# Designing a minibinder for a lysophospholipid acyltransferase

The target is a lysophospholipid acyltransferase from Bacteroidota: MSSWKGKTRGGLLGYKIFIYVLNKLGLNAAYALLRVVSAYFVVSAPKATASIYRYFRQIWHYSRWRSLRSVFKNYYVFGQTLIDKIAIGSGAVRNFEYTTEGVEHLKTLKDTGGIIISAHLGNWEIAGLMLDRIDLTTNILIFEAEHEKIKQYLENVMSDRKVNIIPIKQDLSHIFKINMAIRNKEIVCMHGDRFTDGSRVAEKMFMGQNAYFPLGPFAIVSKLKVPYSFAYALRGKKRKYELSATPIQTDSGTAHEVLDDYVLNLEEKLKQYPLQWFNYYDFWSNDVRGAIIE

The starting binder is: MDEEDEREFRELMRIASRFLSPDQLREFYRLFKKAYDNLDDEEKRIRAFSELYRFLKRVLGGSFPGFIIFPLVDFFSDFIRRY

Predicted structure:
């Protein structure tokens, strides 16, 4: 609990209850409890529910009831990703099954370093286990707001692993750290599906509707001319994760070209796992929050 | 409501009846139906879900299931807001 700094007394108690249930009653008991929590969360988080309901209605064209049921399922699988991270990180559960597609491509990064781009789709923190299998020093680029939860995970799990965190900052110090990591033949992991206010964005057709994507990650890939791949860890049935990585690309072209490839790959994965989209805001909004459209 | 929606709605009400008195179940039905009928109106949807949330919190707030569920919801909510 030293790494959890909950904003409410109830949040701290809730974490303790999940840990107790996980440790004493097992993973399936934690999932059973999560079903009830997820159902209640549909009504207790009206803004998040509204965003995900709109996603199923407008992008997937589900009926009203199917959309509402899918919101519940989305919350349930999101909660499973959280519990899975804790269970794997603590060593409490070791019987997760992993299937892999293209993970062997990442081995070539031992000689060059490289950039891996993912999204808030599936369990991206578990995707880091692919990199552990190839024994590469890994740097995870995250927004400052996400920093504390990743720190909690690392403190519980990975003290002997080669994993570092690079927080995204307004002074752009993370760009220097990315460059140094690549020069040291290390891996840098980043997301391509979120942007900060005032940043550079591009409008792309995504799932049949225009959406805005950050240009920064793709500009870094293009400017540094580094090998890159798109990777995901998507939750399958029961205790399974599908780990995937695209072939390593070494000739990136422009930032927009890299982004176009990313959007196509993201679409393909999202179509396979529509419930595992964890962007709890209106992703297809025309509100760019002061971003500079390029 | 079509046939599939009615079947699933009846199942929801059956489940809710395990936790709610008859008077409480009637209010739950009224609030849930209001939310469902307004699912496609963003402002009304948010308001209707907020009403339903306050009702459930009031009804379950002193119960043993509430002592377990509400802290877990707070934890999940804290995490989602930072995600």
């Amino acid at each position: 609990m030293s790494s959890w700094k909950g904003k409410t007394r109830g949040g701290l108690l809730g974490y303790k209850i999940f840990i107790y249930v996980l440790n004493k009653l097992g993973l399936n008991a934690a999932y059973a409890l999560l079903r009830v929590v997820s159902a209640y969360f549909v009504v207790s988080a009206p803004k998040a529910t509204a965003s995900i309901y709109r996603y199923f209605r407008q992008i997937w064209h589900y009926s009203r009831w199917r959309s509402l049921r899918s919101v519940f399922k989305n919350y349930y699988v999101f909660g499973q990703t959280l519990i899975d991270k804790i269970a794997i990180g603590s060593g409490a559960v070791r019987n997760f099954e992993y299937t892999t597609e293209g993970v062997e491509h990442l081995k070539t990064l031992k000689d060059t370093g490289g950039i891996i781009i993912s999204a808030h789709l599936g369990n991206w923190e578990i995707a880091g286990l692919m990199l552990d299998r190839i024994d590469l020093t890994t740097n995870i680029l995250i927004f400052e707001a996400e920093h504390e939860k990743i720190k909690q995970y690392l403190e519980n799990v990975m003290s002997d692993r080669k994993v570092n965190i690079i927080p995204i900052k307004q002074d752009l110090s993370h760009i220097f750290k990315i460059n140094m990591a690549i020069r040291n033949k290390e891996i840098v992991c980043m997301h391509g599906d979120r942007f900060t206010d005032g940043s550079r964005v591009a409008e792309k057709m995504f799932m049949g509707q225009n959406a805005y994507f950050p240009l920064g990650p793709f500009a870094i890939v293009s400017k540094l001319k580094v090998p890159y791949s798109f990777a995901y860890a998507l939750r399958g049935k029961k205790r399974k994760y599908e780990l995937s990585a695209t072939p390593i690309q070494t000739d990136s072209g422009t930032a927009h070209e890299v982004l176009d490839d990313y959007v196509l790959n993201l679409e393909e994965k999202l179509k396979q796992y529509p419930l595992q989209w964890f962007n709890y805001y209106d992703f297809w909004s025309n509100d760019v929050r002061g971003a500079i459209i390029e | 409501m079509d046939e599939e929606d009615e079947r699933e709605f009846r199942e929801l009400m059956r489940i809710a009846s395990r936790f709610l008195s008859p008077d409480q179940l009637r209010e739950f039905y009224r609030l849930f139906k209001k939310a469902y009928d307004n699912l496609d109106d963003e402002e009304k949807r948010i308001r209707a879900f907020s009403e339903l949330y306050r009702f459930l919190k009031r009804v379950l707030g002193g119960s043993f299931p509430g002592f377990i569920i509400f802290p877990l919801v707070d934890f999940f909510s804290d995490f989602i807001r930072r995600y």

Every structure and every effect on binding described here comes from computation, not experiment.

## 1. Y36Q and D37E

Is the Y36Q/D37E mutant predicted to bind more strongly or more weakly? Much more weakly, so the starting design remains the parent sequence. In binder helix 2, Tyr36 lies against target Arg64 and Trp65 and makes a backbone hydrogen bond to Arg64. Gln36 only grazes them. Position 37 contributes little either way, so the missing aromatic ring is the likelier cause.

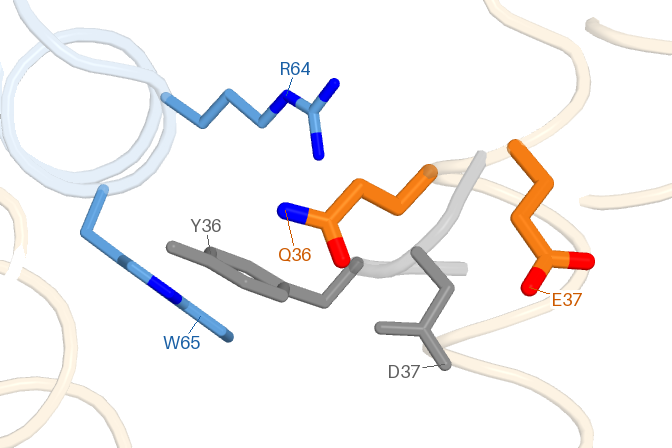
Y36Q and D37E near target Arg64 and Trp65, with old side chains gray, new ones orange and target residues blue. These views use one predicted model apiece and draw its polar contacts as dashes; the text goes by what most predictions agree on, which may be fewer bonds.

## 2. D40A and K57Y

Does predicted binding rise after D40A and K57Y? No, it falls sharply, and no reliable bound arrangement emerges. The binder's loop residue Asp40 hydrogen-bonds to target Tyr53 and forms a salt bridge with target Arg57, neither of which an alanine side chain can do. Binder Lys57 only brushes target Tyr40, but its replacement may share the blame.

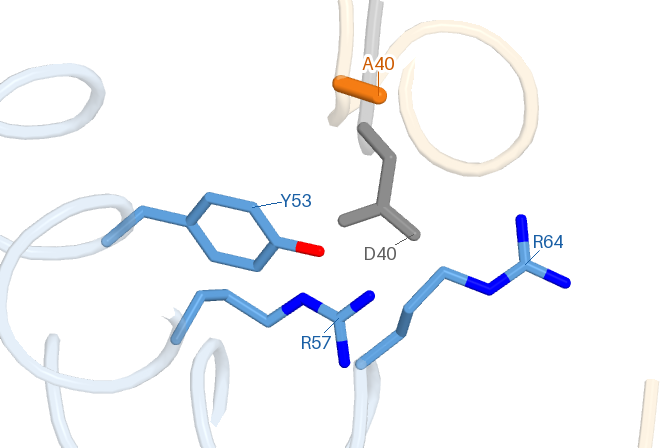
D40A beside target Tyr53, Arg57 and Arg64.

## 3. P71N and F76Y

What is the expected affinity change for the P71N/F76Y mutant? An increase, and it becomes the parent sequence. Both substitutions lie in binder helix 4. Like phenylalanine, Tyr76 sits against target Phe41, Tyr75, Phe78 and Gly79, but it trades Leu82 for Val37 and hydrogen-bonds to the Tyr75 backbone. Asn71 keeps proline's contact with target Leu13 and loses Ile17. A hydroxyl finding a partner in a greasy pocket could explain the gain, though neither substitution is tested alone.

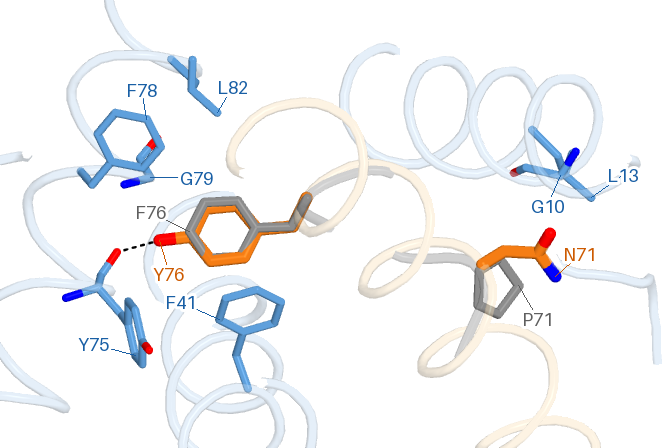
F76Y and P71N among target Leu13, Phe41, Tyr75, Phe78, Gly79 and Leu82.

## 4. D40E and Y83E

Briefly, what do D40E and Y83E do to modelled binding? They impair it greatly. Binder Glu40 preserves the bonds to target Tyr53 and Arg57 but no longer rests on Arg64. At the binder's C-terminus, Tyr83 nestles against target Phe78, His120 and Phe278. Glu83 keeps only Phe78 and the backbone bond to target Arg194, suggesting that a carboxylate is a poor stand-in for a ring here.

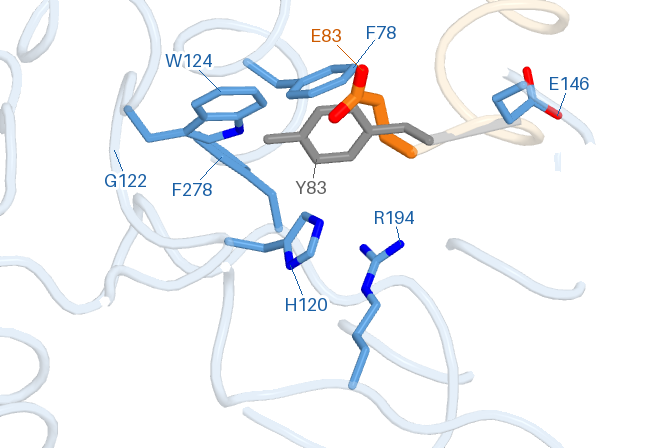
Y83E near target Phe78, His120, Arg194 and Phe278.

## 5. F9N, F67H, F75L and Y76W

With F9N, F67H, F75L and Y76W, is computed binding stronger or weaker? Far weaker. Binder Phe75 covers target Gly11, Gly14, Tyr15 and Phe18, whereas Leu75 reaches only the glycines. Trp76 finds target Phe18, Leu34 and Leu82 but gives up Val37, Tyr75, Phe78 and the hydrogen bond. His67 lets go of target Leu13, and position 9 is peripheral in both designs. The disruption along helix 4 probably matters most.

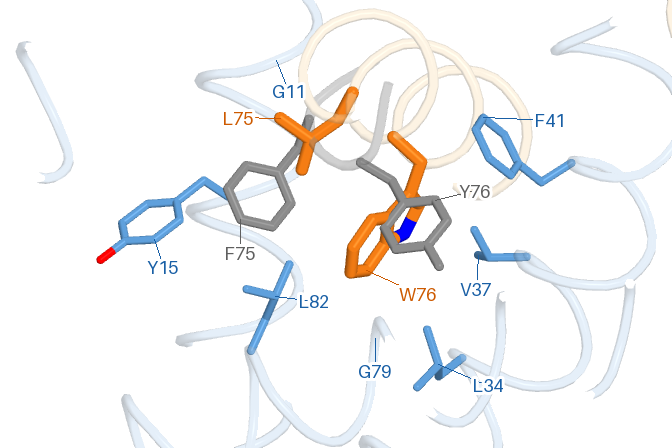
Y76W and F75L with target Gly11, Tyr15, Leu34, Val37, Phe41, Gly79 and Leu82.

## 6. Y36M, L39I, N71L and R82D

Do Y36M, L39I, N71L and R82D raise predicted binding? No, it drops steeply. Binder Met36 adds target Leu68 to its neighbors, Leu71 adds target Gly10 and Ile17, and Ile39 keeps leucine's partners. Asp82 puts an acid near target Glu146, though they hardly meet. Elsewhere, binder Phe67 and Val73 slip off target Leu13 and Tyr40. These mixed changes do not account for so large a loss.

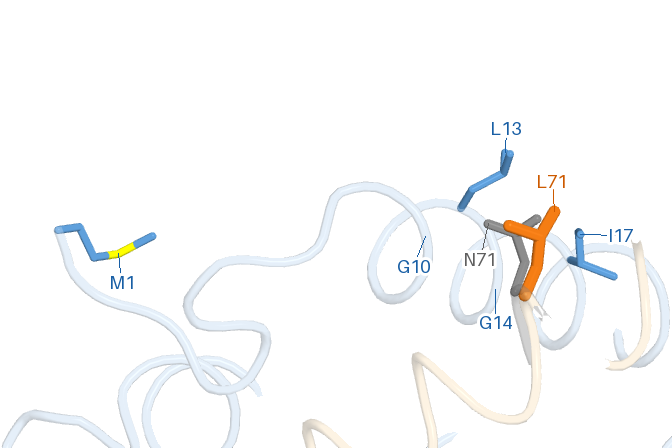
N71L near target Gly10, Leu13, Gly14 and Ile17.

## 7. L12I and K57V

How is affinity expected to change with L12I and K57V? It decreases. In binder helix 1, Ile12 presses on target Trp65, which leucine only skims, but binder Glu8 loses its hydrogen bond to that tryptophan. Position 57 stays marginal to the interface. Both new side chains are β-branched, which may suit their helices less well.

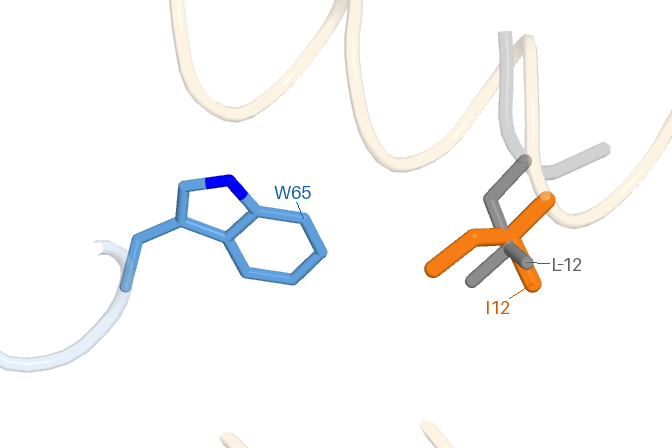
L12I next to target Trp65.

## 8. E42Y and F67W

What effect do E42Y and F67W have on modelled binding? They weaken it severely. In binder helix 3, Glu42 forms a salt bridge with target Arg54, which Tyr42 exchanges for contact with Ala50. Trp67 touches target Leu13 just as phenylalanine does, while binder Tyr53 and Val73 both leave target Tyr40. The lost charge pair and looser packing are plausible causes.

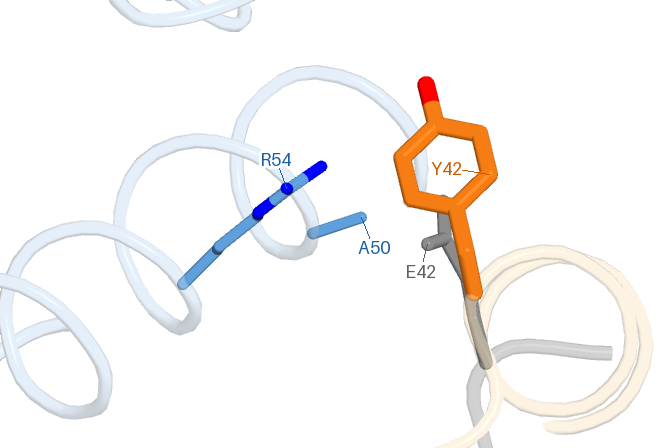
E42Y beside target Ala50 and Arg54.

## 9. L39F, E42G, L60E and I69K

Is the L39F/E42G/L60E/I69K mutant a stronger or weaker binder in the model? Much weaker, with no dependable placement on the target. In the parent sequence, Leu60 and Ile69 both lean on target Tyr40, and Ile69 also meets Val36, so charges here would face a hydrophobic surface. Gly42 cannot pair with target Arg54, and Phe39 adds bulk beside target Tyr53 and Arg64. Any of these could contribute.

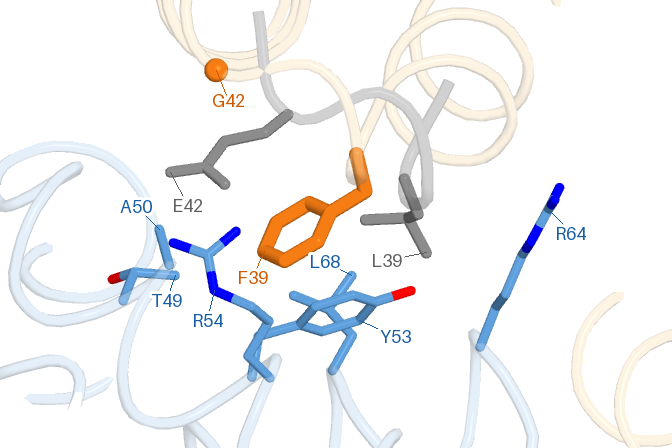
L39F and E42G near target Ala50, Tyr53, Arg54, Arg64 and Leu68.

## 10. R45Y, L52M, F75I and Y76W

Does computed binding go up after R45Y, L52M, F75I and Y76W? No, it goes far down. Binder Tyr45 removes a positive charge near target Arg54 and gains Thr49, while Met52 stays on target Val43. However, Ile75 retains only target Gly11, and Trp76 again lacks the hydrogen bond to target Tyr75. The echo of mutant 5 points to positions 75 and 76, without separating them.

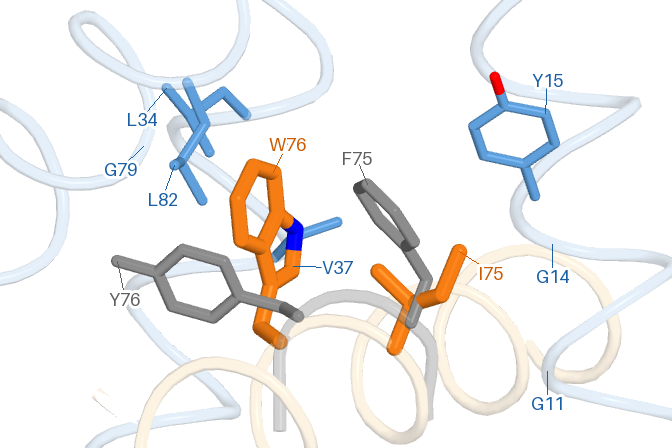
Y76W and F75I with target Gly11, Gly14, Tyr15, Leu34, Val37, Gly79 and Leu82.

## 11. F32L, L39D, F75M and Y76R

What should happen to predicted affinity with F32L, L39D, F75M and Y76R? A large decrease, and the model settles on no credible complex. Leu32 shrinks the binder side chain that covers target Trp65 and Leu68, and Asp39 removes hydrophobic packing against target Tyr53 and Arg64. Met75 and Arg76 strip two rings from helix 4, with arginine bringing charge to a largely nonpolar pocket. The damage may well be cumulative.

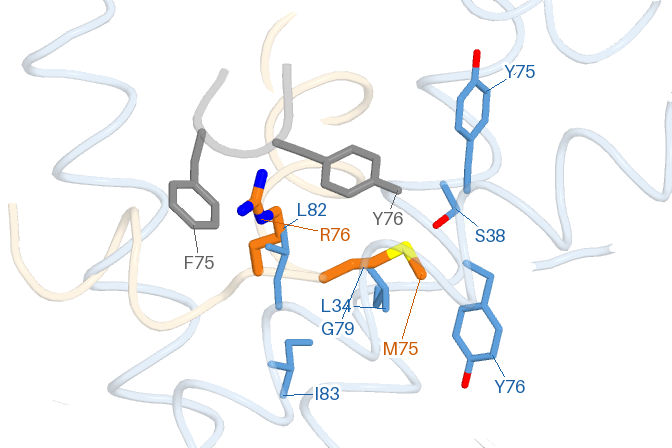
Y76R and F75M, overlaid on the parent's pose, near target Leu34, Ser38, Tyr75, Gly79 and Leu82.

## 12. L39W and L72A

In short, how do L39W and L72A affect modelled binding? They improve it, and this mutant becomes the parent sequence. Binder Trp39 keeps target Tyr53 and Arg64, adds Leu68 and hydrogen-bonds to Tyr53, while binder Asp40 loses its bonds to target Tyr53 and Arg57. Leu72 touches target Gly14, Ile17, Phe18, Leu33 and Val37, but Ala72 meets only Phe18. A smaller side chain might let helix 4 settle more comfortably, though the contacts do not show this.

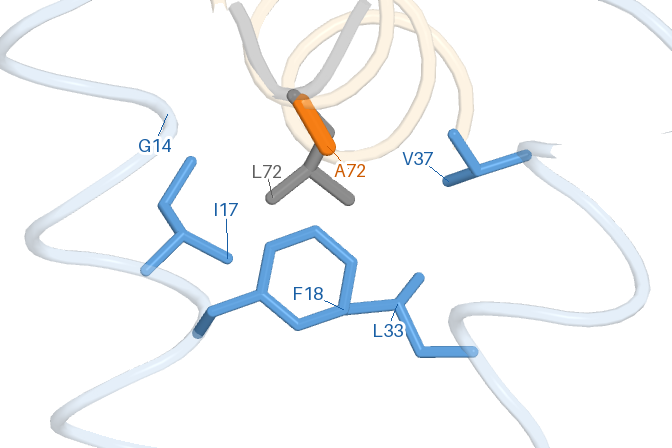
L72A facing target Gly14, Ile17, Phe18, Leu33 and Val37.

## 13. W39L and R82Q

Do W39L and R82Q make predicted binding stronger or weaker? Far weaker, so both are dropped. Binder Leu39 keeps tryptophan's packing partners but cannot hydrogen-bond to target Tyr53. Near the end of helix 4, Arg82 lies against target Trp4, and Gln82 swaps that contact for a hydrogen bond to target Lys149. Arginine's flat, charged tip suits an aromatic neighbor, but this mutant alone cannot show which loss matters.

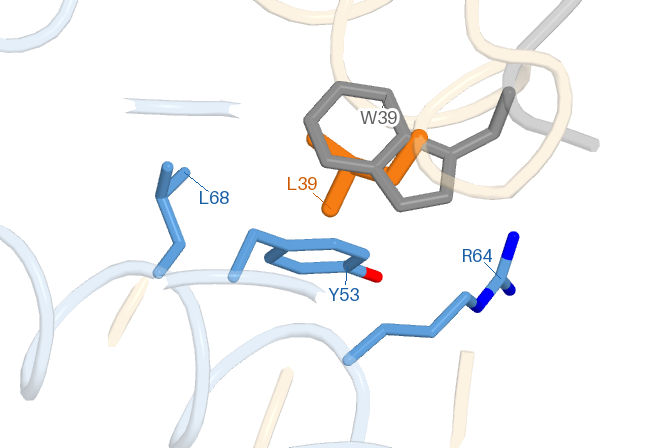
W39L beside target Tyr53, Arg64 and Leu68.

## 14. W39L, R45K, I80V and Y83F

Does expected binding rise after W39L, R45K, I80V and Y83F? Yes, it rises, and all four are kept. Binder Phe83 holds target Phe78, His120, Phe278 and the backbone bond to Arg194, and adds contact with Asn123 and a backbone bond to His120. Val80 releases target Tyr75 but retains Phe41, Phe78 and Tyr280. Lys45 settles onto target Ala50 and Tyr53, which arginine scarcely reaches. Trimming positions 80 and 83 may seat the C-terminus better. Leu39 again loses the hydrogen bond, yet is tolerated, casting suspicion on R82Q in mutant 13.

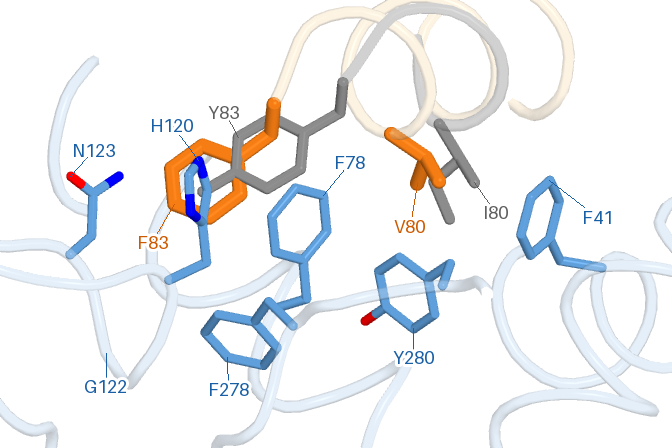
Y83F and I80V among target Phe41, Phe78, His120, Asn123, Phe278 and Tyr280.

## What this target wants from a binder

Mutant 14 is the best design, with a confidently modelled interface and far better predicted binding than the start. It carries R45K, P71N, L72A, F76Y, I80V and Y83F: MDEEDEREFRELMRIASRFLSPDQLREFYRLFKKAYDNLDDEEKKIRAFSELYRFLKRVLGGSFPGFIIFNAVDFYSDFVRRF

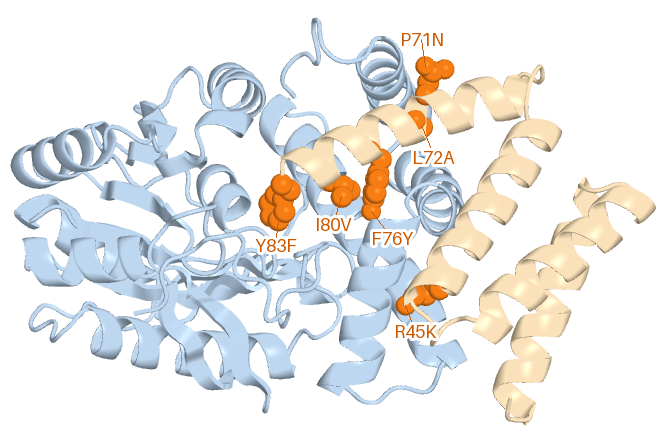
The final complex, with the target pale blue, the binder pale orange and side chains that differ from the start as orange spheres.

The predictions favor a largely hydrophobic helix 4. Binder Phe75 spreads over target Gly11, Gly14, Tyr15 and Phe18, Tyr76 bonds to the target Tyr75 backbone, and Phe83 sits among target Phe78, His120 and Phe278. Alanine and valine suffice at binder positions 72 and 80, and arginine is preferred at 82.

Elsewhere, they favor binder Phe32 and Tyr36 against target Trp65, leucine or tryptophan at 39, and nonpolar residues at 60 and 69 against target Tyr40. Binder Asp40 and Glu42 supply acids for target Arg57 and Arg54.

The computed losses argue against charges at binder positions 39, 60, 69, 76 and 83, against removing those acids or the rings at 36 and 75, and against tryptophan at 76. Extra contacts alone do not ensure better predicted binding. Since every mutant combines substitutions, each single-position preference remains an inference.